# Editing a nanobody against a PemK/MazF family toxin

The starting design is a 119-residue nanobody that sits against its target using all three CDR loops and part of its framework. The target is a type II toxin-antitoxin system PemK/MazF family toxin from Ignavibacteriota. All structures and binding effects here are model predictions, and experiments might show something different.

Target sequence: MSRIDPVPPKYGEVWLVESREEESASDLWPAVVISSDAMEQMPLRLVAKIKNFQKGSGLWCVEVPQEKSSGLDQPAVVDAMQICSIETGRCRKRLGRLPADCMVEVAAAVAILVEHE

Starting nanobody: QVQLVESGGGLVQAGGSLRLSCTASGRTSSINAMAWFRQAPGKEREFLATVLWSDGWTYYMDSVKGRFTISRDKGKNTVYLQMDSLKPEDTAVYYCTATNWDPINTRYWGQGTQVTVSS

The predicted pose of the binder on its target:
Amino acid sequence: MSRIDPVPPKYGEVWLVESREEESASDLWPAVVISSDAMEQMPLRLVAKIKNFQKGSGLWCVEVPQEKSSGLDQPAVVDAMQICSIETGRCRKRLGRLPADCMVEVAAAVAILVEHE
Amino acid sequence: QVQLVESGGGLVQAGGSLRLSCTASGRTSSINAMAWFRQAPGKEREFLATVLWSDGWTYYMDSVKGRFTISRDKGKNTVYLQMDSLKPEDTAVYYCTATNWDPINTRYWGQGTQVTVSS
Repeated sequence: MSRIDPVPPKYGEVWLVESREEESASDLWPAVVISSDAMEQMPLRLVAKIKNFQKGSGLWCVEVPQEKSSGLDQPAVVDAMQICSIETGRCRKRLGRLPADCMVEVAAAVAILVEHE
Repeated sequence: QVQLVESGGGLVQAGGSLRLSCTASGRTSSINAMAWFRQAPGKEREFLATVLWSDGWTYYMDSVKGRFTISRDKGKNTVYLQMDSLKPEDTAVYYCTATNWDPINTRYWGQGTQVTVSS
């Protein structure tokens, strides 16, 4: 997989990304790419973190459909409040892709949070 | 809560092998990944390897790739670290961790097991 892979992370794909929440490296966390593929050549992606579903999630959390295409084996949500920029080299494993209608909901949540009309 | 108990540490000669085990108990259904770290005297804690709980995908730091193998047995809620070709610089306390992707409590730690590699 290493010769042609990794393929650049694309909009709507779910990846395990290397996030440094402690000084030690290699804490892997699931996230969905929310930045446009028009910027595919950039060394950065905008991602929204995915977390296990918990009751009481805010309106900015979008439920992930329970389909194998997402690559998630537990009930999960996209947390539109937890957006970050990540280098493409920190995207370590592609888990899958969210359905287009799920991504519409994610985009809507982000739009509300940034007060886009 | 998840509780983790490591075993299998000890004294071994350089070039030898050890197999560490770590068994999870408690709310184990929420585990997304398990991993091994180590901390040598006077050094920062070092990530070594992780295994994804769902499909067994593994990721290794370059320093141990090819010598260490992480594996898991979902039925026993157990992760293993097979350590081969051990060197004195592998001497450390080895820690098992379990991660859920919960934003509040994302990582649980065991108490650690000592591995000492003599020359």

Residues are numbered sequentially along each chain, not by an antibody scheme. In CDR2, Leu52 and Trp57 rest against target Leu16 and Lys93. In CDR3, Trp101 lies against target Leu16, Trp29 and Pro30, while Asn32 in CDR1 hydrogen-bonds to target Asn52. Each candidate is compared with the parent sequence, the best design up to that point.

## P103G

Pro103 in CDR3 rests against target Lys51. The P103G variant is predicted to bind far better and becomes the parent sequence. The Gly103 backbone hydrogen-bonds to target Lys49, and binder Asn100 gains a hydrogen bond to target Asn52. Removing proline's ring probably lets the loop settle into a better fit.

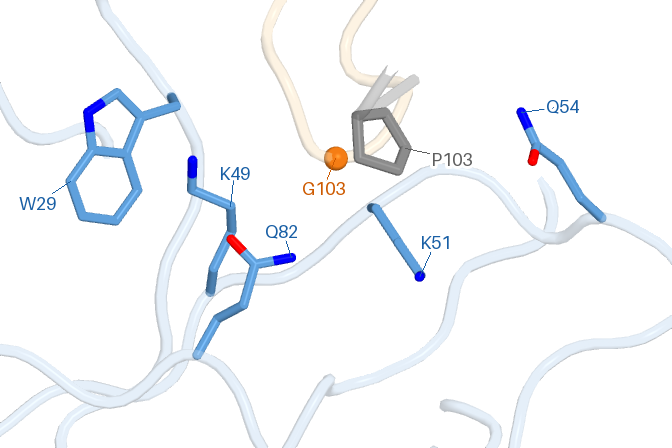
P103G near target Lys49 and Lys51, with the old side chain gray, the new residue orange and target residues blue. The close-ups each come from a single predicted structure, whose polar contacts are dashed; the description keeps to bonds found in a majority of the models.

## W57D, Y59H and W101N

Binder Trp57 contacts target Leu16, Leu28, Arg92 and Lys93, and Tyr59 also meets that arginine. Binder Trp101 touches target Leu16 and Pro30 and hydrogen-bonds to the backbones of Leu28 and Asn52. If these edits go ahead, the parent sequence is expected to be much the better binder, so it stays. The candidate cannot be placed reliably. Lost aromatic packing is a plausible cause, though no single edit can be blamed.

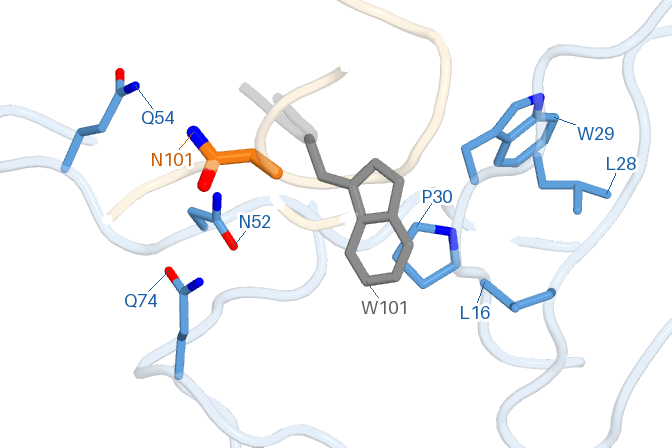
W101N laid onto the parent sequence's pose, near target Leu16, Pro30 and Asn52.

## D55W

Asp55 in CDR2 forms a salt bridge with target Lys93. D55W is flagged for a large predicted affinity loss and is discarded. No dependable pose emerges, perhaps because a bulky neutral ring cannot replace the charge pairing.

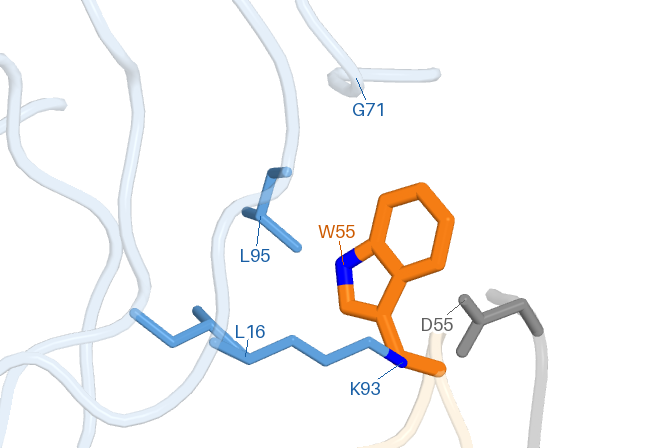
D55W near target Leu16, Lys93 and Leu95.

## S29F

Ser29 in CDR1 hydrogen-bonds through its backbone to target Gln74. The S29F variant shows no clear predicted gain or loss, and the parent sequence stays. The bond survives, as it needs no particular side chain. Elsewhere, binder Arg107 loses its salt bridge with target Asp27 at no apparent net cost.

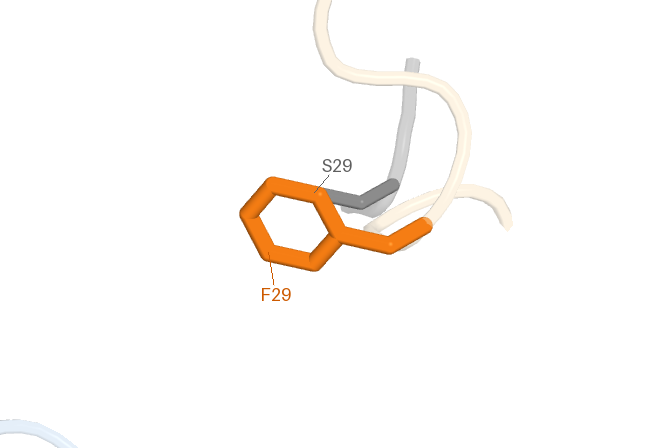
S29F, with no target residue close enough to draw.

## N32F

Binder Asn32 hydrogen-bonds to target Asn52. With N32F in place, modelled binding falls far below that of the parent sequence, which is retained. The candidate's placement is uncertain. Phenylalanine lacks the amide's hydrogen-bonding groups and may also crowd the site.

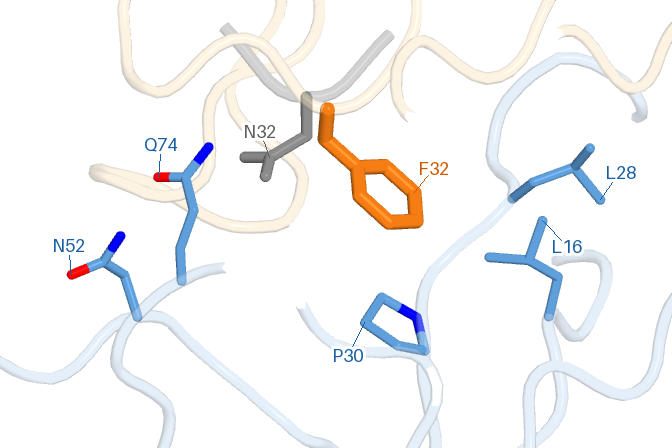
N32F near target Pro30, Asn52 and Gln74.

## G103E

Binder Gly103 bonds to target Lys49 through its backbone. G103E is flagged for a predicted affinity gain and is carried forward. Glu103 keeps that bond, adds a backbone bond to target Gln82, and lies along target Lys51, forming a salt bridge. Binder Tyr59 now touches target Leu28, and the binder's Asp102 backbone bonds to target Lys49. A negative charge beside the lysines plausibly helps.

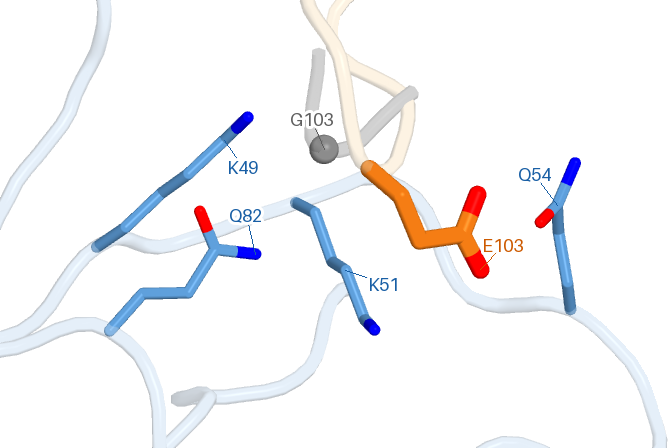
G103E near target Lys49, Lys51 and Gln82.

## E103Y

Tyrosine replaces binder Glu103, the charge partner of target Lys51. The E103Y variant is predicted to bind far worse and is dropped. Tyr103 still contacts target Lys49 and Lys51, but the salt bridge and Gln82 bond disappear, and binder Asn105 leaves target Trp29. The neutral ring probably both forfeits the attraction and disturbs the loop.

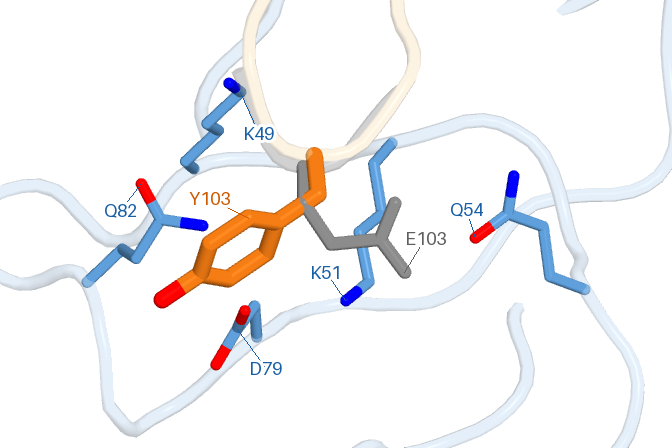
E103Y near target Lys51, Asp79 and Gln82.

## E103D

This edit keeps the charge that binder Glu103 offers target Lys51, on a side chain one carbon shorter. If E103D goes ahead, the parent sequence is expected to bind far better than the candidate, so glutamate stays. There is no trustworthy pose to inspect. Aspartate may fall short of the lysine or favor another loop shape.

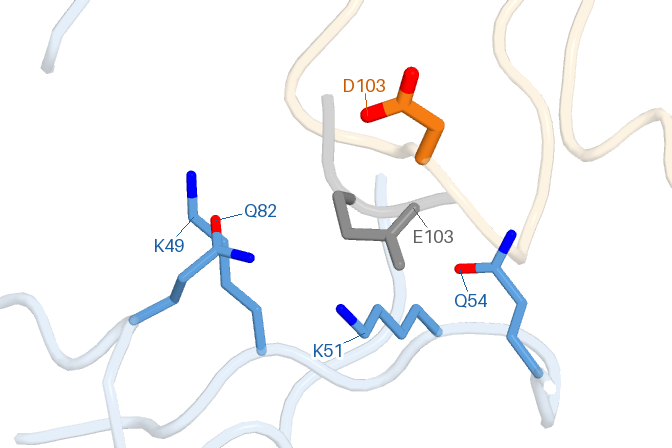
E103D near target Lys49, Lys51 and Gln82.

## N100T

Asn100 in CDR3 hydrogen-bonds to target Asn52. The prediction for N100T flags a large affinity loss, and the edit is rejected. The complex is not modelled with confidence. Threonine is polar too, but its shorter, branched side chain probably cannot reproduce the amide's geometry.

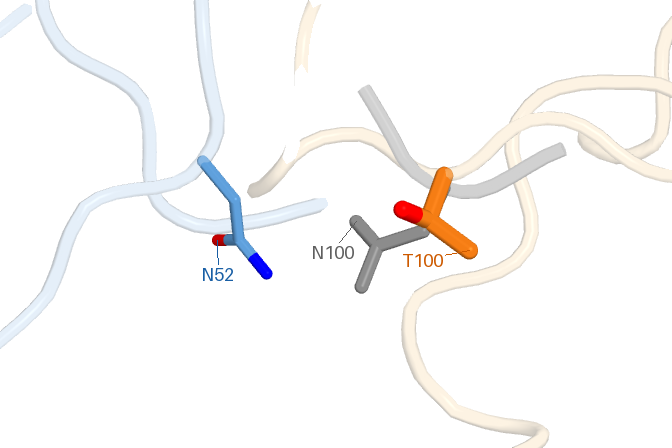
N100T beside target Asn52.

## W57M, Y59D and N105E

Binder Trp57 covers target Leu16, Leu28, Arg92 and Lys93. Binder Tyr59 shares part of that patch and hydrogen-bonds to target Glu18 and Arg92, while binder Asn105 touches target Trp29 and bonds to Lys49. The triple variant is predicted to bind far worse and is dropped. It finds no reliable placement. Removing the aromatic rings may undermine packing, but the edits' effects cannot be separated.

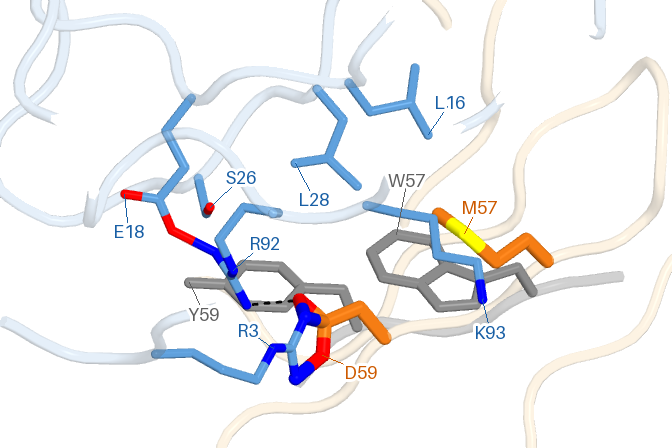
W57M and Y59D near target Glu18, Leu28, Arg92 and Lys93.

## D102S

Asp102 in CDR3 bonds through its backbone to target Lys49. With D102S in place, computed binding is far weaker, and the parent sequence stands. Binder Ser102 touches target Gln54 and binder Ile104 meets target Gln82. However, binder Glu103 loses its Lys49 bond and Lys51 salt bridge, and binder Ser29 loses its bond to target Gln74. These scattered changes suggest that aspartate helps position the loop.

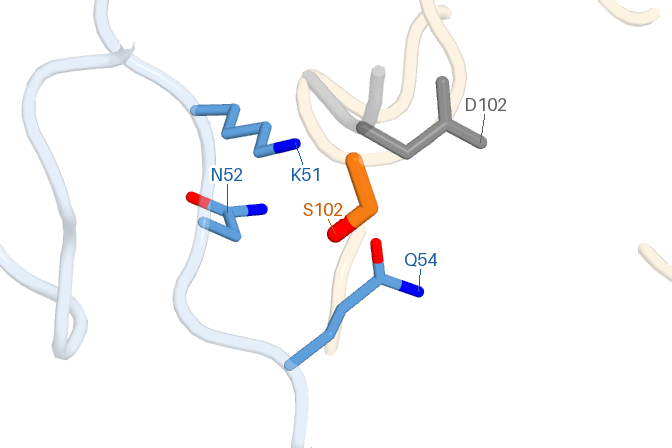
D102S near target Lys51, Asn52 and Gln54.

## D102E

Binder Asp102, with its backbone bond to target Lys49, is now lengthened without a change of charge. D102E is flagged for a large predicted affinity loss and is set aside. Glu102 rests against target Gln54 instead, and binder Asn100 loses its bond to target Asn52. Shape, beyond charge alone, seems to matter here.

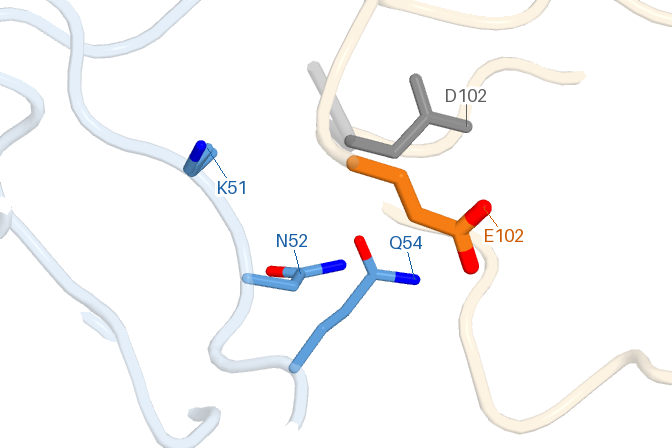
D102E near target Lys51, Asn52 and Gln54.

## N105R

Asn105 in CDR3 sits against target Trp29 and hydrogen-bonds to Lys49. The N105R variant is predicted to bind far worse and is not kept. Arg105 makes no lasting contact, binder Trp101 loses its bond to target Leu28, and binder Asp102 and Glu103 lose theirs to target Lys49. A long, positive side chain near that lysine may displace the loop.

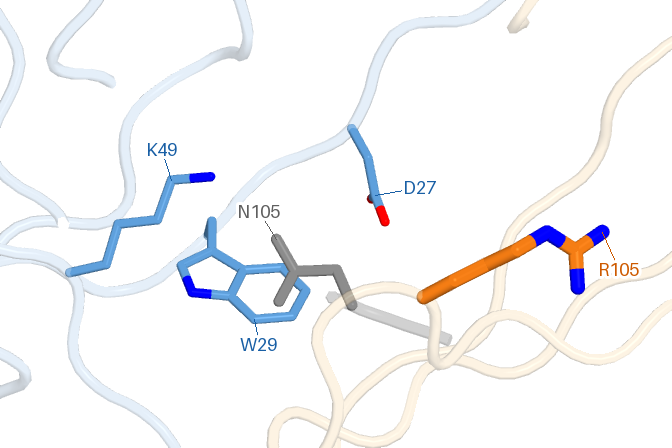
N105R near target Asp27, Trp29 and Lys49.

## D102F

An aromatic residue replaces binder Asp102, whose backbone bonds to target Lys49. If D102F goes ahead, the parent sequence is expected to remain by far the stronger binder, so it is unchanged. No convincing pose results, which is consistent with the loop depending on aspartate for its shape.

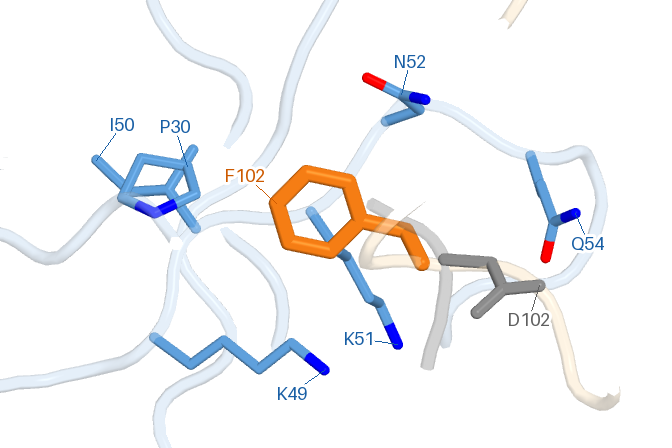
D102F laid onto the parent sequence's pose, near target Lys49, Lys51 and Asn52.

## S30N, D102P and E103V

Ser30 in CDR1 only grazes target Asn52 and Gln74. Binder Asp102 and Glu103 both bond to target Lys49, and the glutamate also engages Lys51 and Gln82. The combination is flagged for a large predicted affinity loss and is discarded. Its binding position is unresolved. Proline and branched valine may constrain CDR3 unfavorably, although no edit is tested alone.

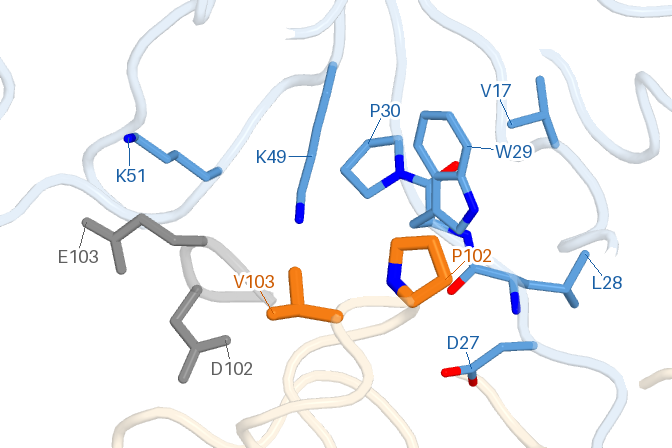
E103V and D102P laid onto the parent sequence's pose, near target Trp29, Lys49 and Lys51.

## S30A, A33L and E103G

Binder Ser30 brushes target Asn52 and Gln74, while Ala33, also in CDR1, has no persistent contact. Binder Glu103 engages target Lys49, Lys51 and Gln82. This variant is predicted to bind better and becomes the parent sequence.

Binder Leu33 now nestles against target Leu28, Ala30 makes no stable contact, and Gly103 only skims the target. Binder Asn105 gains hydrogen bonds to target Asp27 and the Leu28 backbone. In exchange, binder Tyr59, Trp101 and Asp102 lose contacts with target Leu28, Trp29 and Lys49, respectively. New hydrophobic packing and a resettled CDR3 may outweigh the lost salt bridge, but the gain belongs to the edits as a group.

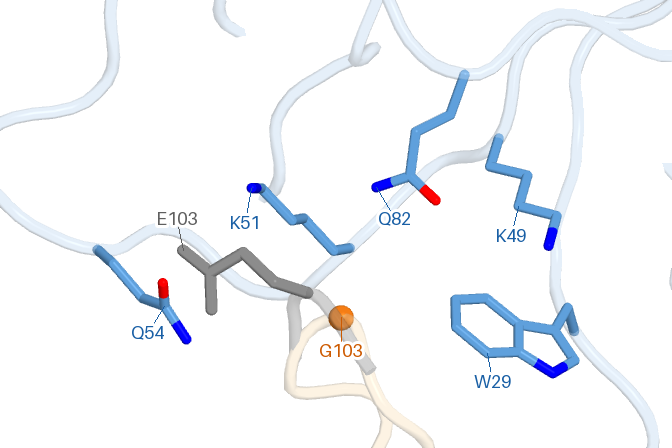
E103G near target Trp29, Lys51 and Gln82.

## The design with S30A, A33L and P103G

This last candidate is the best overall and is predicted to bind far better than the starting design, with a confidently modelled interface.

Final nanobody: QVQLVESGGGLVQAGGSLRLSCTASGRTSAINLMAWFRQAPGKEREFLATVLWSDGWTYYMDSVKGRFTISRDKGKNTVYLQMDSLKPEDTAVYYCTATNWDGINTRYWGQGTQVTVSS

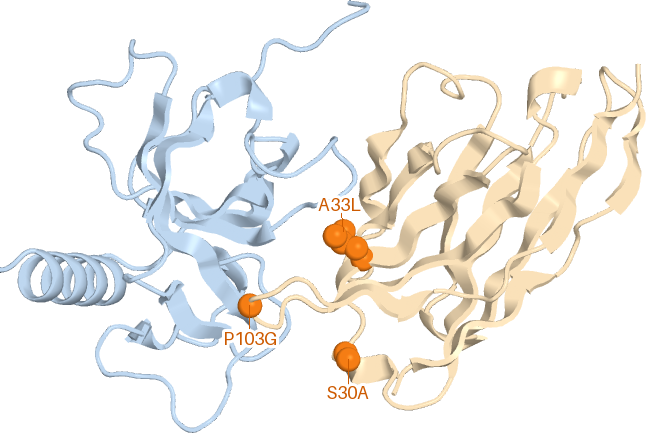
The final complex, with the target pale blue, the binder pale orange and side chains that differ from the start as orange spheres.

## What this target wants from a binder

The predictions favor a hydrophobic core in which binder Leu33, Leu52, Trp57, Tyr59 and Trp101 cover target Leu16, Leu28, Pro30, Arg92 and Lys93. Support for these positions comes from contacts and combined edits only. Around the core, single edits point to specific polar side chains on the binder: Asp55 for target Lys93, Asn32 and Asn100 for target Asn52, and Asn105 beside target Asp27 and Trp29.

In CDR3, the predictions favor aspartate at 102 and, at 103, either flexible glycine or a glutamate that reaches target Lys51. They disfavor proline, tyrosine or aspartate at 103, bulky rings at 32, 55 and 102, and arginine at 105. Even an edit that preserves charge can carry a large predicted cost, so side-chain length and loop shape deserve as much attention as chemical class.